# Side-chain choices for a granule protein binder

The target is a poly(hydroxyalkanoate) granule-associated protein from Hyphomicrobiales, or possibly one domain of it. Its binding site is broad and mostly helical, mixing hydrophobic side chains with polar and charged ones.

Target sequence: MAARFTKLQNAIGKGLKDMAVKAAIEQIDYWDEQLKGVEVSGTKGIVTDLHSLKAKLQASEPDGEAVKKLLDDLGAKTARLAGRVDDEKLGATLKDVGEGLEKSA

Starting binder, with 75 residues and two helices: SNKILSDFEVLLQGLIILEPIMTLIEKIKELLKKADEDEEAEKKIEELAKELAETEKKMEENQKAVDEIKAAAAQ

Structure prediction before any mutation:
């Protein structure tokens, strides 16, 4: 029965996690640049968390628990920043997604 | 700045998706170690593999949204 999972084992071993990590790192690099111009209080803390997350993801074997803790912290910071956004709809959207990140941790 | 923060939400959705991918892969790896001896492990592997495939599909949709944001910003 383990033999029928050989394709799954090979796919996992060859790069599914690496693909997800690479995509996340490329997005973090993009948003690090885009966020430099945002003058909402709390943005620097979010950028710091993104830098920390990138470092954890670049490890040869990323620590899933460490990633969860960073996502929790990032979610909390995002939810707090949401209260400072002067667009009420955007603030509600950012609060919802920030709480979603906390929940995934 | 509000446009940037609105588009930034797409990254955050991608990070919500990333976490279960890493967790599912670790659970599947652990279960694969005992699949030859444990029929419950085999059934759980199949369930987690289906969940992983669904999560991978969500990742692809998120990447498409990111690509559209980047393309719009380049114009």
């Amino acid at each position: 029965m383990a033999a029928r999972f050989t394709k799954l084992q090979n796919a996992i071993g060859k790069g599914l996690k690496d693909m997800a990590v690479k995509a996340a790192i490329e997005q973090i690099d993009y948003w690090d640049e885009q966020l430099k111009g945002v003058e909402v209080s709390g943005t620097k803390g979010i950028v710091t968390d993104l830098h920390s997350l990138k470092a954890k993801l670049q490890a040869s074997e990323p620590d899933g628990e460490a990633v969860k803790k960073l996502l929790d912290d990032l979610g909390a910071k995002t939810a707090r920043l949401a209260g400072r956004v002067d667009d009420e709809k955007l603030g509600a959207t950012l609060k919802d997604v920030g709480e979603g990140l906390e929940k995934s941790a | 700045s509000n446009k940037i923060l609105s588009d930034f939400e797409v990254l955050l959705q991608g990070l919500i998706i990333l976490e279960p991918i890493m967790t599912l892969i670790e659970k599947i790896k652990e279960l694969l170690k005992k699949a030859d001896e444990d029929e419950e492990a085999e059934k759980k592997i199949e369930e987690l593999a289906k969940e992983l495939a669904e999560t991978e599909k969500k990742m692809e949709e998120n990447q498409k949204a990111v690509d559209e944001i980047k393309a719009a910003a380049a114009q």

Each variant alters the binder and is compared with the running best, initially this starting design. All structures and outcomes here come from computation, not from an assay.

## 1. Position 36

Asp36 only grazes the target's Met1 and Ala2. Does glutamate in place of Asp36 cost us anything?

Yes, predicted binding drops, so the starting design stays. Glu36 has no lasting target contact, although binder Gln63 gains a hydrogen bond to target Gln27. The longer acid may fit poorly against the target's N-terminus.

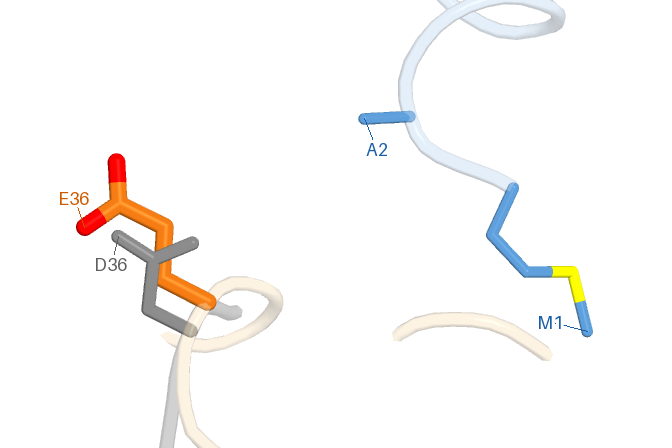
Glutamate (orange) in place of Asp36 (gray), with target Met1 and Ala2 (blue). These views use one predicted model apiece and draw its polar contacts as dashes; the description keeps to bonds found in a majority of the models.

## 2. Position 16

Ile16 rests against target Gly100 and Leu101. True or false: serine in place of Ile16 leaves binding about equal?

True, as modelled, and the running best is unchanged. Ser16 just brushes target Leu101, and binder contacts with target Leu50, Leu71 and Val97 disappear. The contacts do not explain why these losses are tolerated.

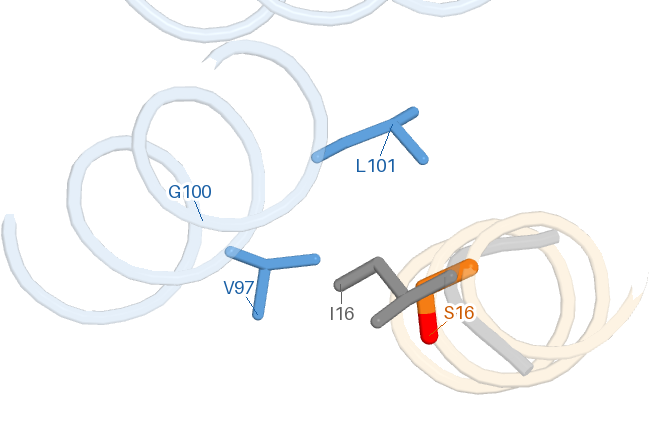
Serine in place of Ile16, with target Val97, Gly100 and Leu101.

## 3. Positions 13, 62, 66 and 69

Gln13 touches target Val97, Asn62 hydrogen-bonds to target Gln27, Val66 leans on that same glutamine, and Ile69 meets target Trp31. Is it harmful to combine asparagine in place of Gln13, leucine in place of Asn62, alanine in place of Val66 and leucine in place of Ile69?

Yes, it is predicted to be very harmful, and the variant is dropped. No reliable bound structure emerges. Weakening the hold on target Gln27 may contribute, but no single substitution can be blamed.

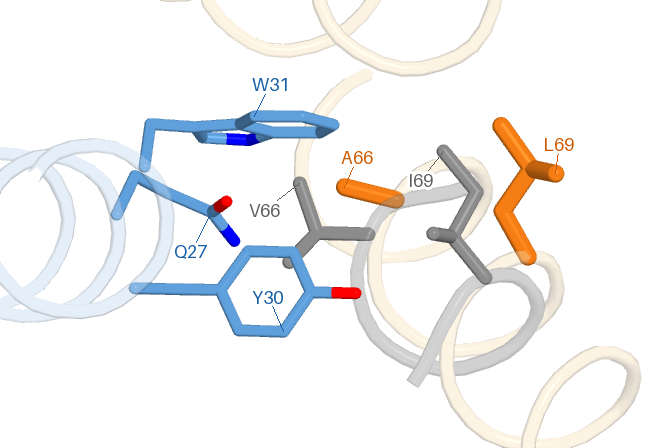
Leucine in place of Ile69 and alanine in place of Val66, with target Gln27, Tyr30 and Trp31.

## 4. Position 66

Val66, on the second helix, contacts target Gln27. Before phenylalanine in place of Val66 goes on the order sheet, does it hurt binding?

No, it is predicted to help, and this becomes the running best. Phe66 spans target Glu26, Gln27 and Tyr30, probably covering helix surface that valine cannot reach. Binder Lys70 gains a salt bridge to target Glu26, and binder Leu11 and Ala35 reach target Ile28 and Phe5, respectively. Binder Phe8 loses target Leu50.

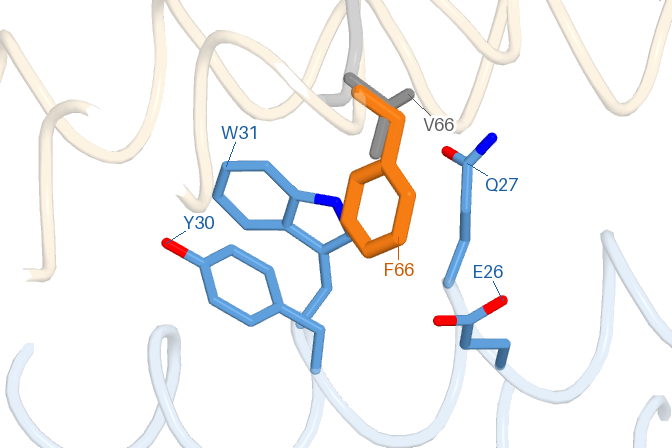
Phenylalanine in place of Val66, with target Glu26, Gln27, Tyr30 and Trp31.

## 5. Position 66

Phe66 now lies across target Glu26, Gln27 and Tyr30. Does alanine in place of Phe66 leave binding better or worse?

Far worse, by prediction, so phenylalanine stays. Ala66 keeps only target Gln27. Binder Lys70 loses its salt bridge and binder Leu11 loses target Ile28, though binder Ile25 picks up target Ile12. A methyl group seems too small for this patch.

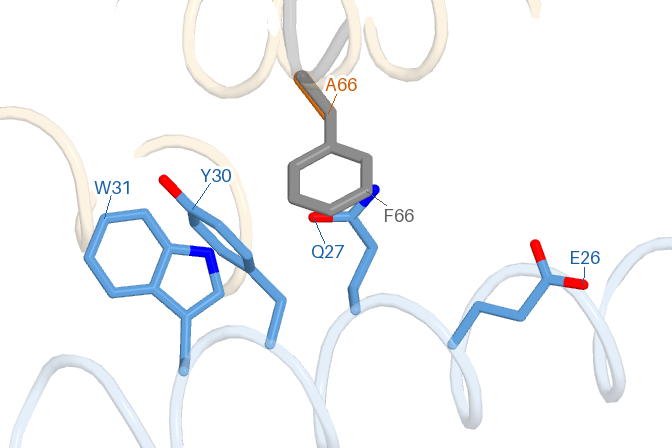
Alanine in place of Phe66, with target Glu26, Gln27, Tyr30 and Trp31.

## 6. Position 26

The binder's own Glu26 forms a salt bridge with target Lys17. Should tryptophan in place of Glu26 go into affinity maturation?

No; it is expected to undermine binding. Trp26 finds no stable partner on the target, so the variant apparently gives up a charge pair without gaining any packing.

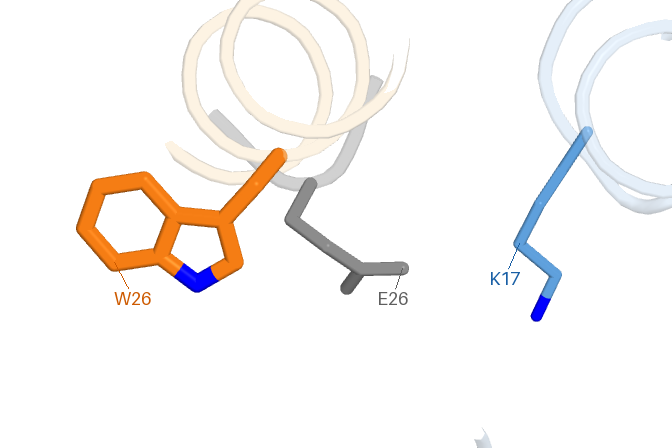
Tryptophan in place of binder Glu26, with target Lys17.

## 7. Position 66

Phe66 still covers target Glu26, Gln27 and Tyr30. Does asparagine in place of Phe66 cost us anything?

Yes, predicted binding falls sharply, and Phe66 is kept. Asn66 reaches only target Gln27, and binder contacts with target Ile28, Leu74 and Leu81 vanish. Like alanine, a small amide probably cannot replace the ring's broad surface.

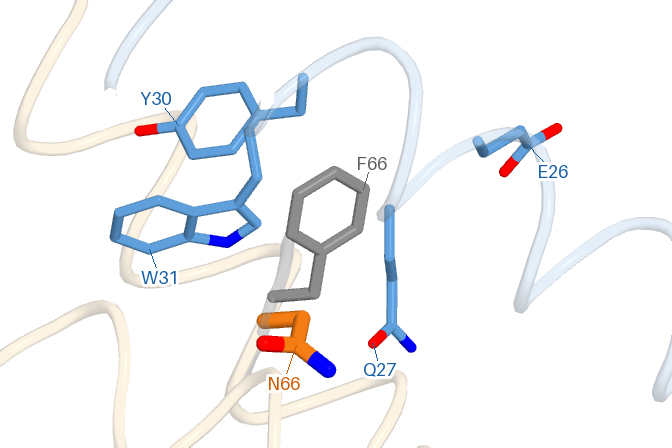
Asparagine in place of Phe66, with target Glu26, Gln27, Tyr30 and Trp31.

## 8. Position 9

Glu9, on the first helix, sits against target Thr93 and Val97. True or false: threonine in place of Glu9 leaves binding about equal?

False; the variant is predicted to bind better and becomes the running best. Thr9 touches only target Thr93. Binder Leu5, Phe8 and Ile16 gain target Leu90, Leu50 and Val97, respectively, while binder Ile4 loses target Trp31 and Gln34. A shorter, uncharged residue may let its hydrophobic neighbours settle closer.

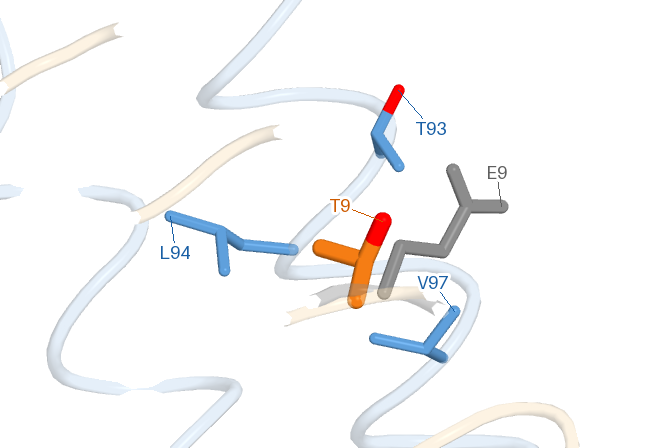
Threonine in place of Glu9, with target Thr93, Leu94 and Val97.

## 9. Positions 4, 7, 36 and 62

Ile4 touches target Val38, and Asp7 target Trp31. Asp36 now hydrogen-bonds to the backbone of target Met1 and Ala2, and Asn62 to target Gln27. Is harm likely from combining asparagine in place of Ile4, serine in place of Asp7, phenylalanine in place of Asp36 and glycine in place of Asn62?

Yes, severe harm is predicted, and none is kept. The binder can no longer be placed with confidence. Lost hydrogen bonds and a helix-loosening glycine are plausible causes, but their effects cannot be separated from the rest.

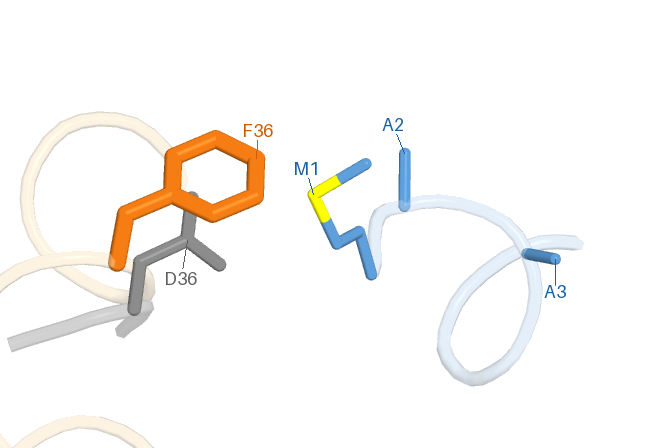
Phenylalanine in place of Asp36, with target Met1, Ala2 and Ala3.

## 10. Position 56

Glu56 lies against target Leu16. Before we order aspartate in place of Glu56, will it hurt binding?

No, the computed effect is essentially neutral, and the running best stands. The shorter Asp56 only skims target Leu16, and binder Met59 loses target Ala20, suggesting that these contacts contribute little.

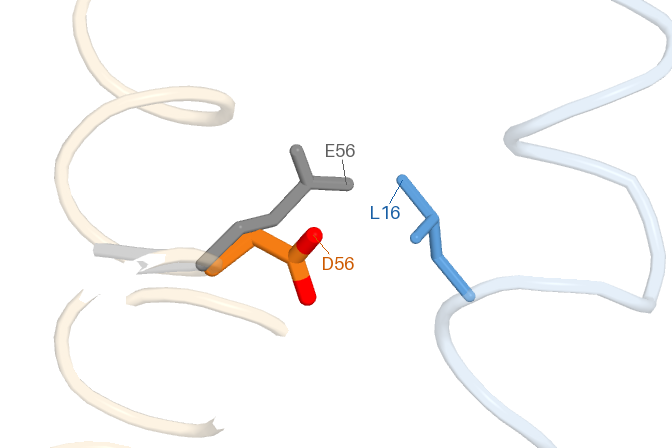
Aspartate in place of Glu56, with target Leu16.

## 11. Positions 5, 8, 32 and 52

Leu5 contacts target Val38, Val40, Leu81 and Leu90, while Phe8 nestles among target Trp31, Leu35, Ile46 and Leu50. Leu32 meets target Phe5 and Gln9, and Leu52 target Ile12 and Leu16. Is binding better or worse with phenylalanine in place of Leu5, arginine in place of Phe8, isoleucine in place of Leu32 and valine in place of Leu52?

Much worse, in the prediction, so the variant is discarded. It yields no trustworthy complex. Placing arginine's charge in a hydrophobic pocket is a reasonable suspect, though it is not tested alone.

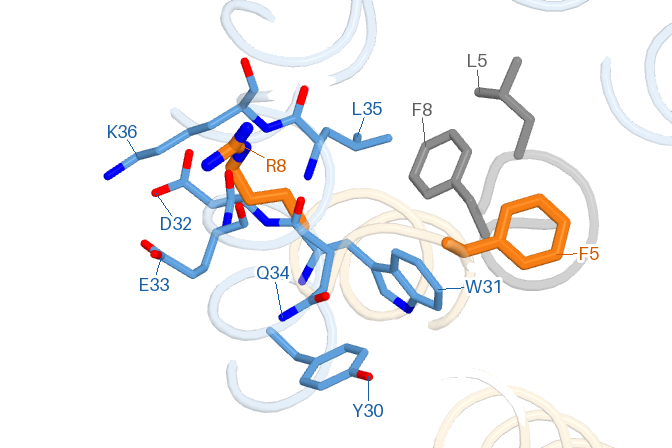
Phenylalanine in place of Leu5 and arginine in place of Phe8, laid onto the earlier design's pose, with target residues including Trp31, Gln34 and Leu35.

## 12. Positions 19, 20, 45 and 56

Glu19 touches target Leu71 and forms a salt bridge with target Lys68, while Pro20 has no regular target partner. Ile45 meets target Phe5, and Glu56 target Leu16. Should phenylalanine in place of Glu19, threonine in place of Pro20, valine in place of Ile45 and serine in place of Glu56 advance together?

Yes; they boost predicted binding, and all enter the running best. Phe19 gives up the salt bridge but contacts target Val67, Lys68, Leu71 and Ser104. Thr20 stays off the interface, Val45 retains target Phe5, and Ser56 grazes target Leu16. Binder Leu18 gains target Val21, while binder Gln13 and Ile16 lose target Val97. Wider aromatic packing and removing a mid-helix proline could both help, but neither is isolated.

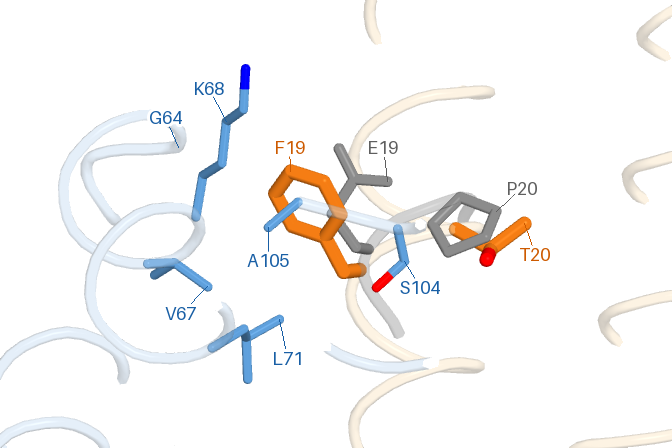
Phenylalanine in place of Glu19 and threonine in place of Pro20, with target residues including Val67, Lys68, Leu71 and Ser104.

## 13. Position 34

Lys34 makes no sustained contact with the target. Does valine in place of Lys34 cost us anything?

No; predicted binding holds, and the running best stays. Val34 is equally uninvolved, which probably explains the tolerance. Elsewhere, binder Ile4 gains target Gln34 and binder Thr9 loses target Thr93.

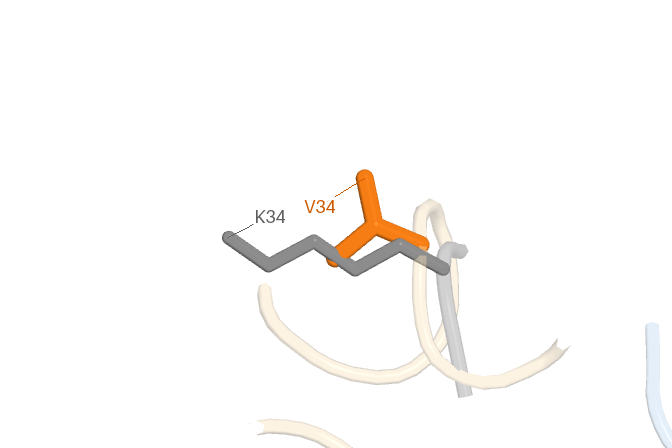
Valine in place of Lys34, with no target residue near enough to draw.

## 14. Position 39

Glu39, early in the second helix, has no consistent target partner. True or false: proline in place of Glu39 leaves binding about equal?

True, by prediction, and it is not carried forward. Pro39 also stays clear of the target, and helices often tolerate proline near their start. Binder Ile4 gains target Trp31, while binder Asp36 loses its hydrogen bond to target Ala2.

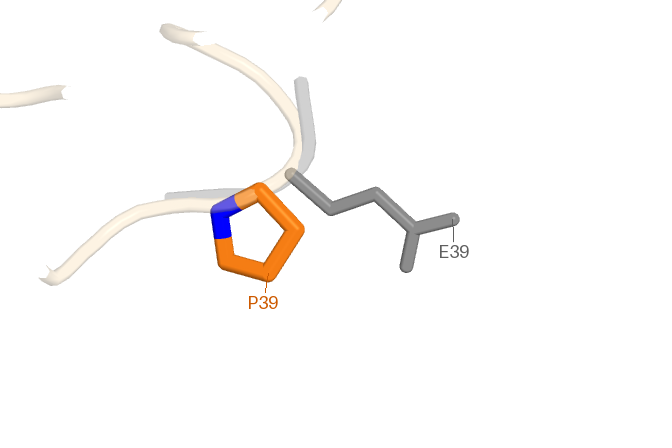
Proline in place of Glu39, with no target residue close enough to show.

## 15. Position 36

Asp36 touches target Met1 and hydrogen-bonds to the backbone of target Ala2. Is tryptophan in place of Asp36 likely to be harmful?

No, it is modelled as neutral, and aspartate remains. Trp36 lies against both residues, so packing may compensate for the hydrogen bond. Binder Lys29 and Leu32 lose target Ile12 and Met1, respectively.

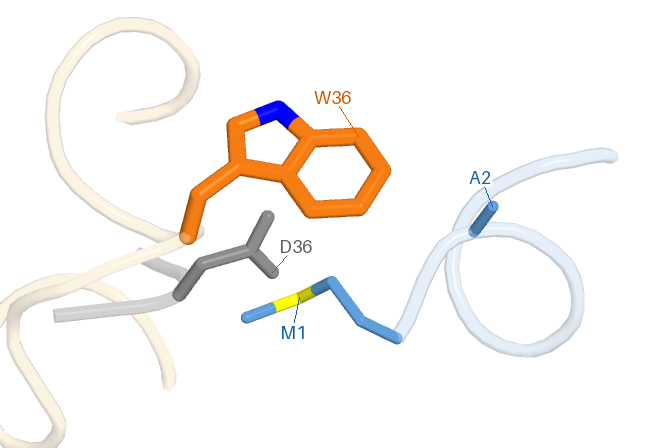
Tryptophan in place of Asp36, with target Met1 and Ala2.

## 16. Position 56

Ser56 scarcely reaches target Leu16. Before tyrosine in place of Ser56 is ordered, does it hurt binding?

No, predicted binding is essentially unchanged, and serine stays. Tyr56 rests on target Leu16 and Met19, yet extra contact here seems to matter little.

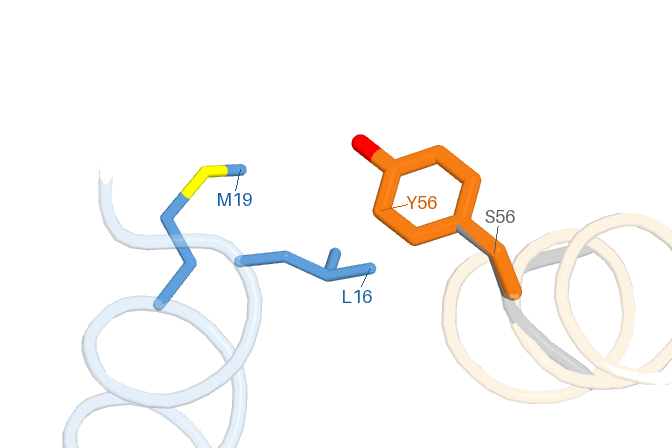
Tyrosine in place of Ser56, with target Leu16 and Met19.

## The overall best

Variant 12 is the overall best, with a confidently modelled interface and far better predicted binding than the start. Its substituted residues are Thr9, Phe19, Thr20, Val45, Ser56 and Phe66.

Final sequence: SNKILSDFTVLLQGLIILFTIMTLIEKIKELLKKADEDEEAEKKVEELAKELAETSKKMEENQKAFDEIKAAAAQ

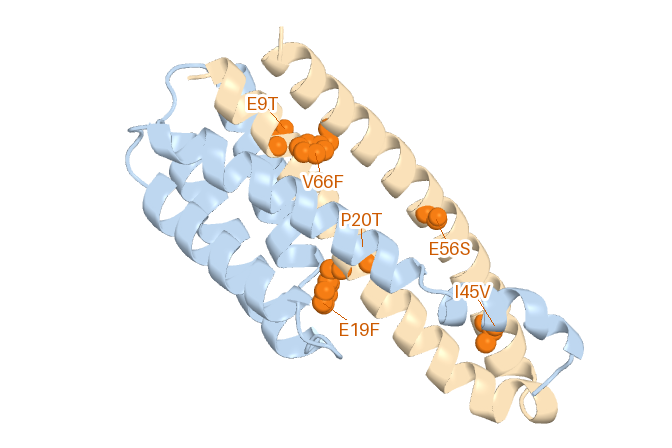
The final complex, with the target pale blue, the binder pale orange and side chains that differ from the start as orange spheres.

## What this target wants

The predictions favor a broad aromatic side chain at binder position 66, across target Glu26, Gln27 and Tyr30, where phenylalanine outperforms valine, alanine and asparagine. They also favor small, uncharged threonine over glutamate at binder position 9, and an acid at binder position 26 facing target Lys17. Binder Phe19 and Thr20 are supported only as part of a group.

In the modelled complex, binder Phe8, Leu11, Leu12, Leu15 and Leu18 form an extensive hydrophobic face, and binder Asn62 hydrogen-bonds to target Gln27, though none is tested alone. Binder positions 16, 34, 39 and 56 tolerate the single substitutions tried, while position 36 accepts aspartate or tryptophan.

The predictions favor avoiding small residues at binder position 66, tryptophan at 26, glutamate at 36, and combined substitutions that put charge into the hydrophobic face or remove Asn62.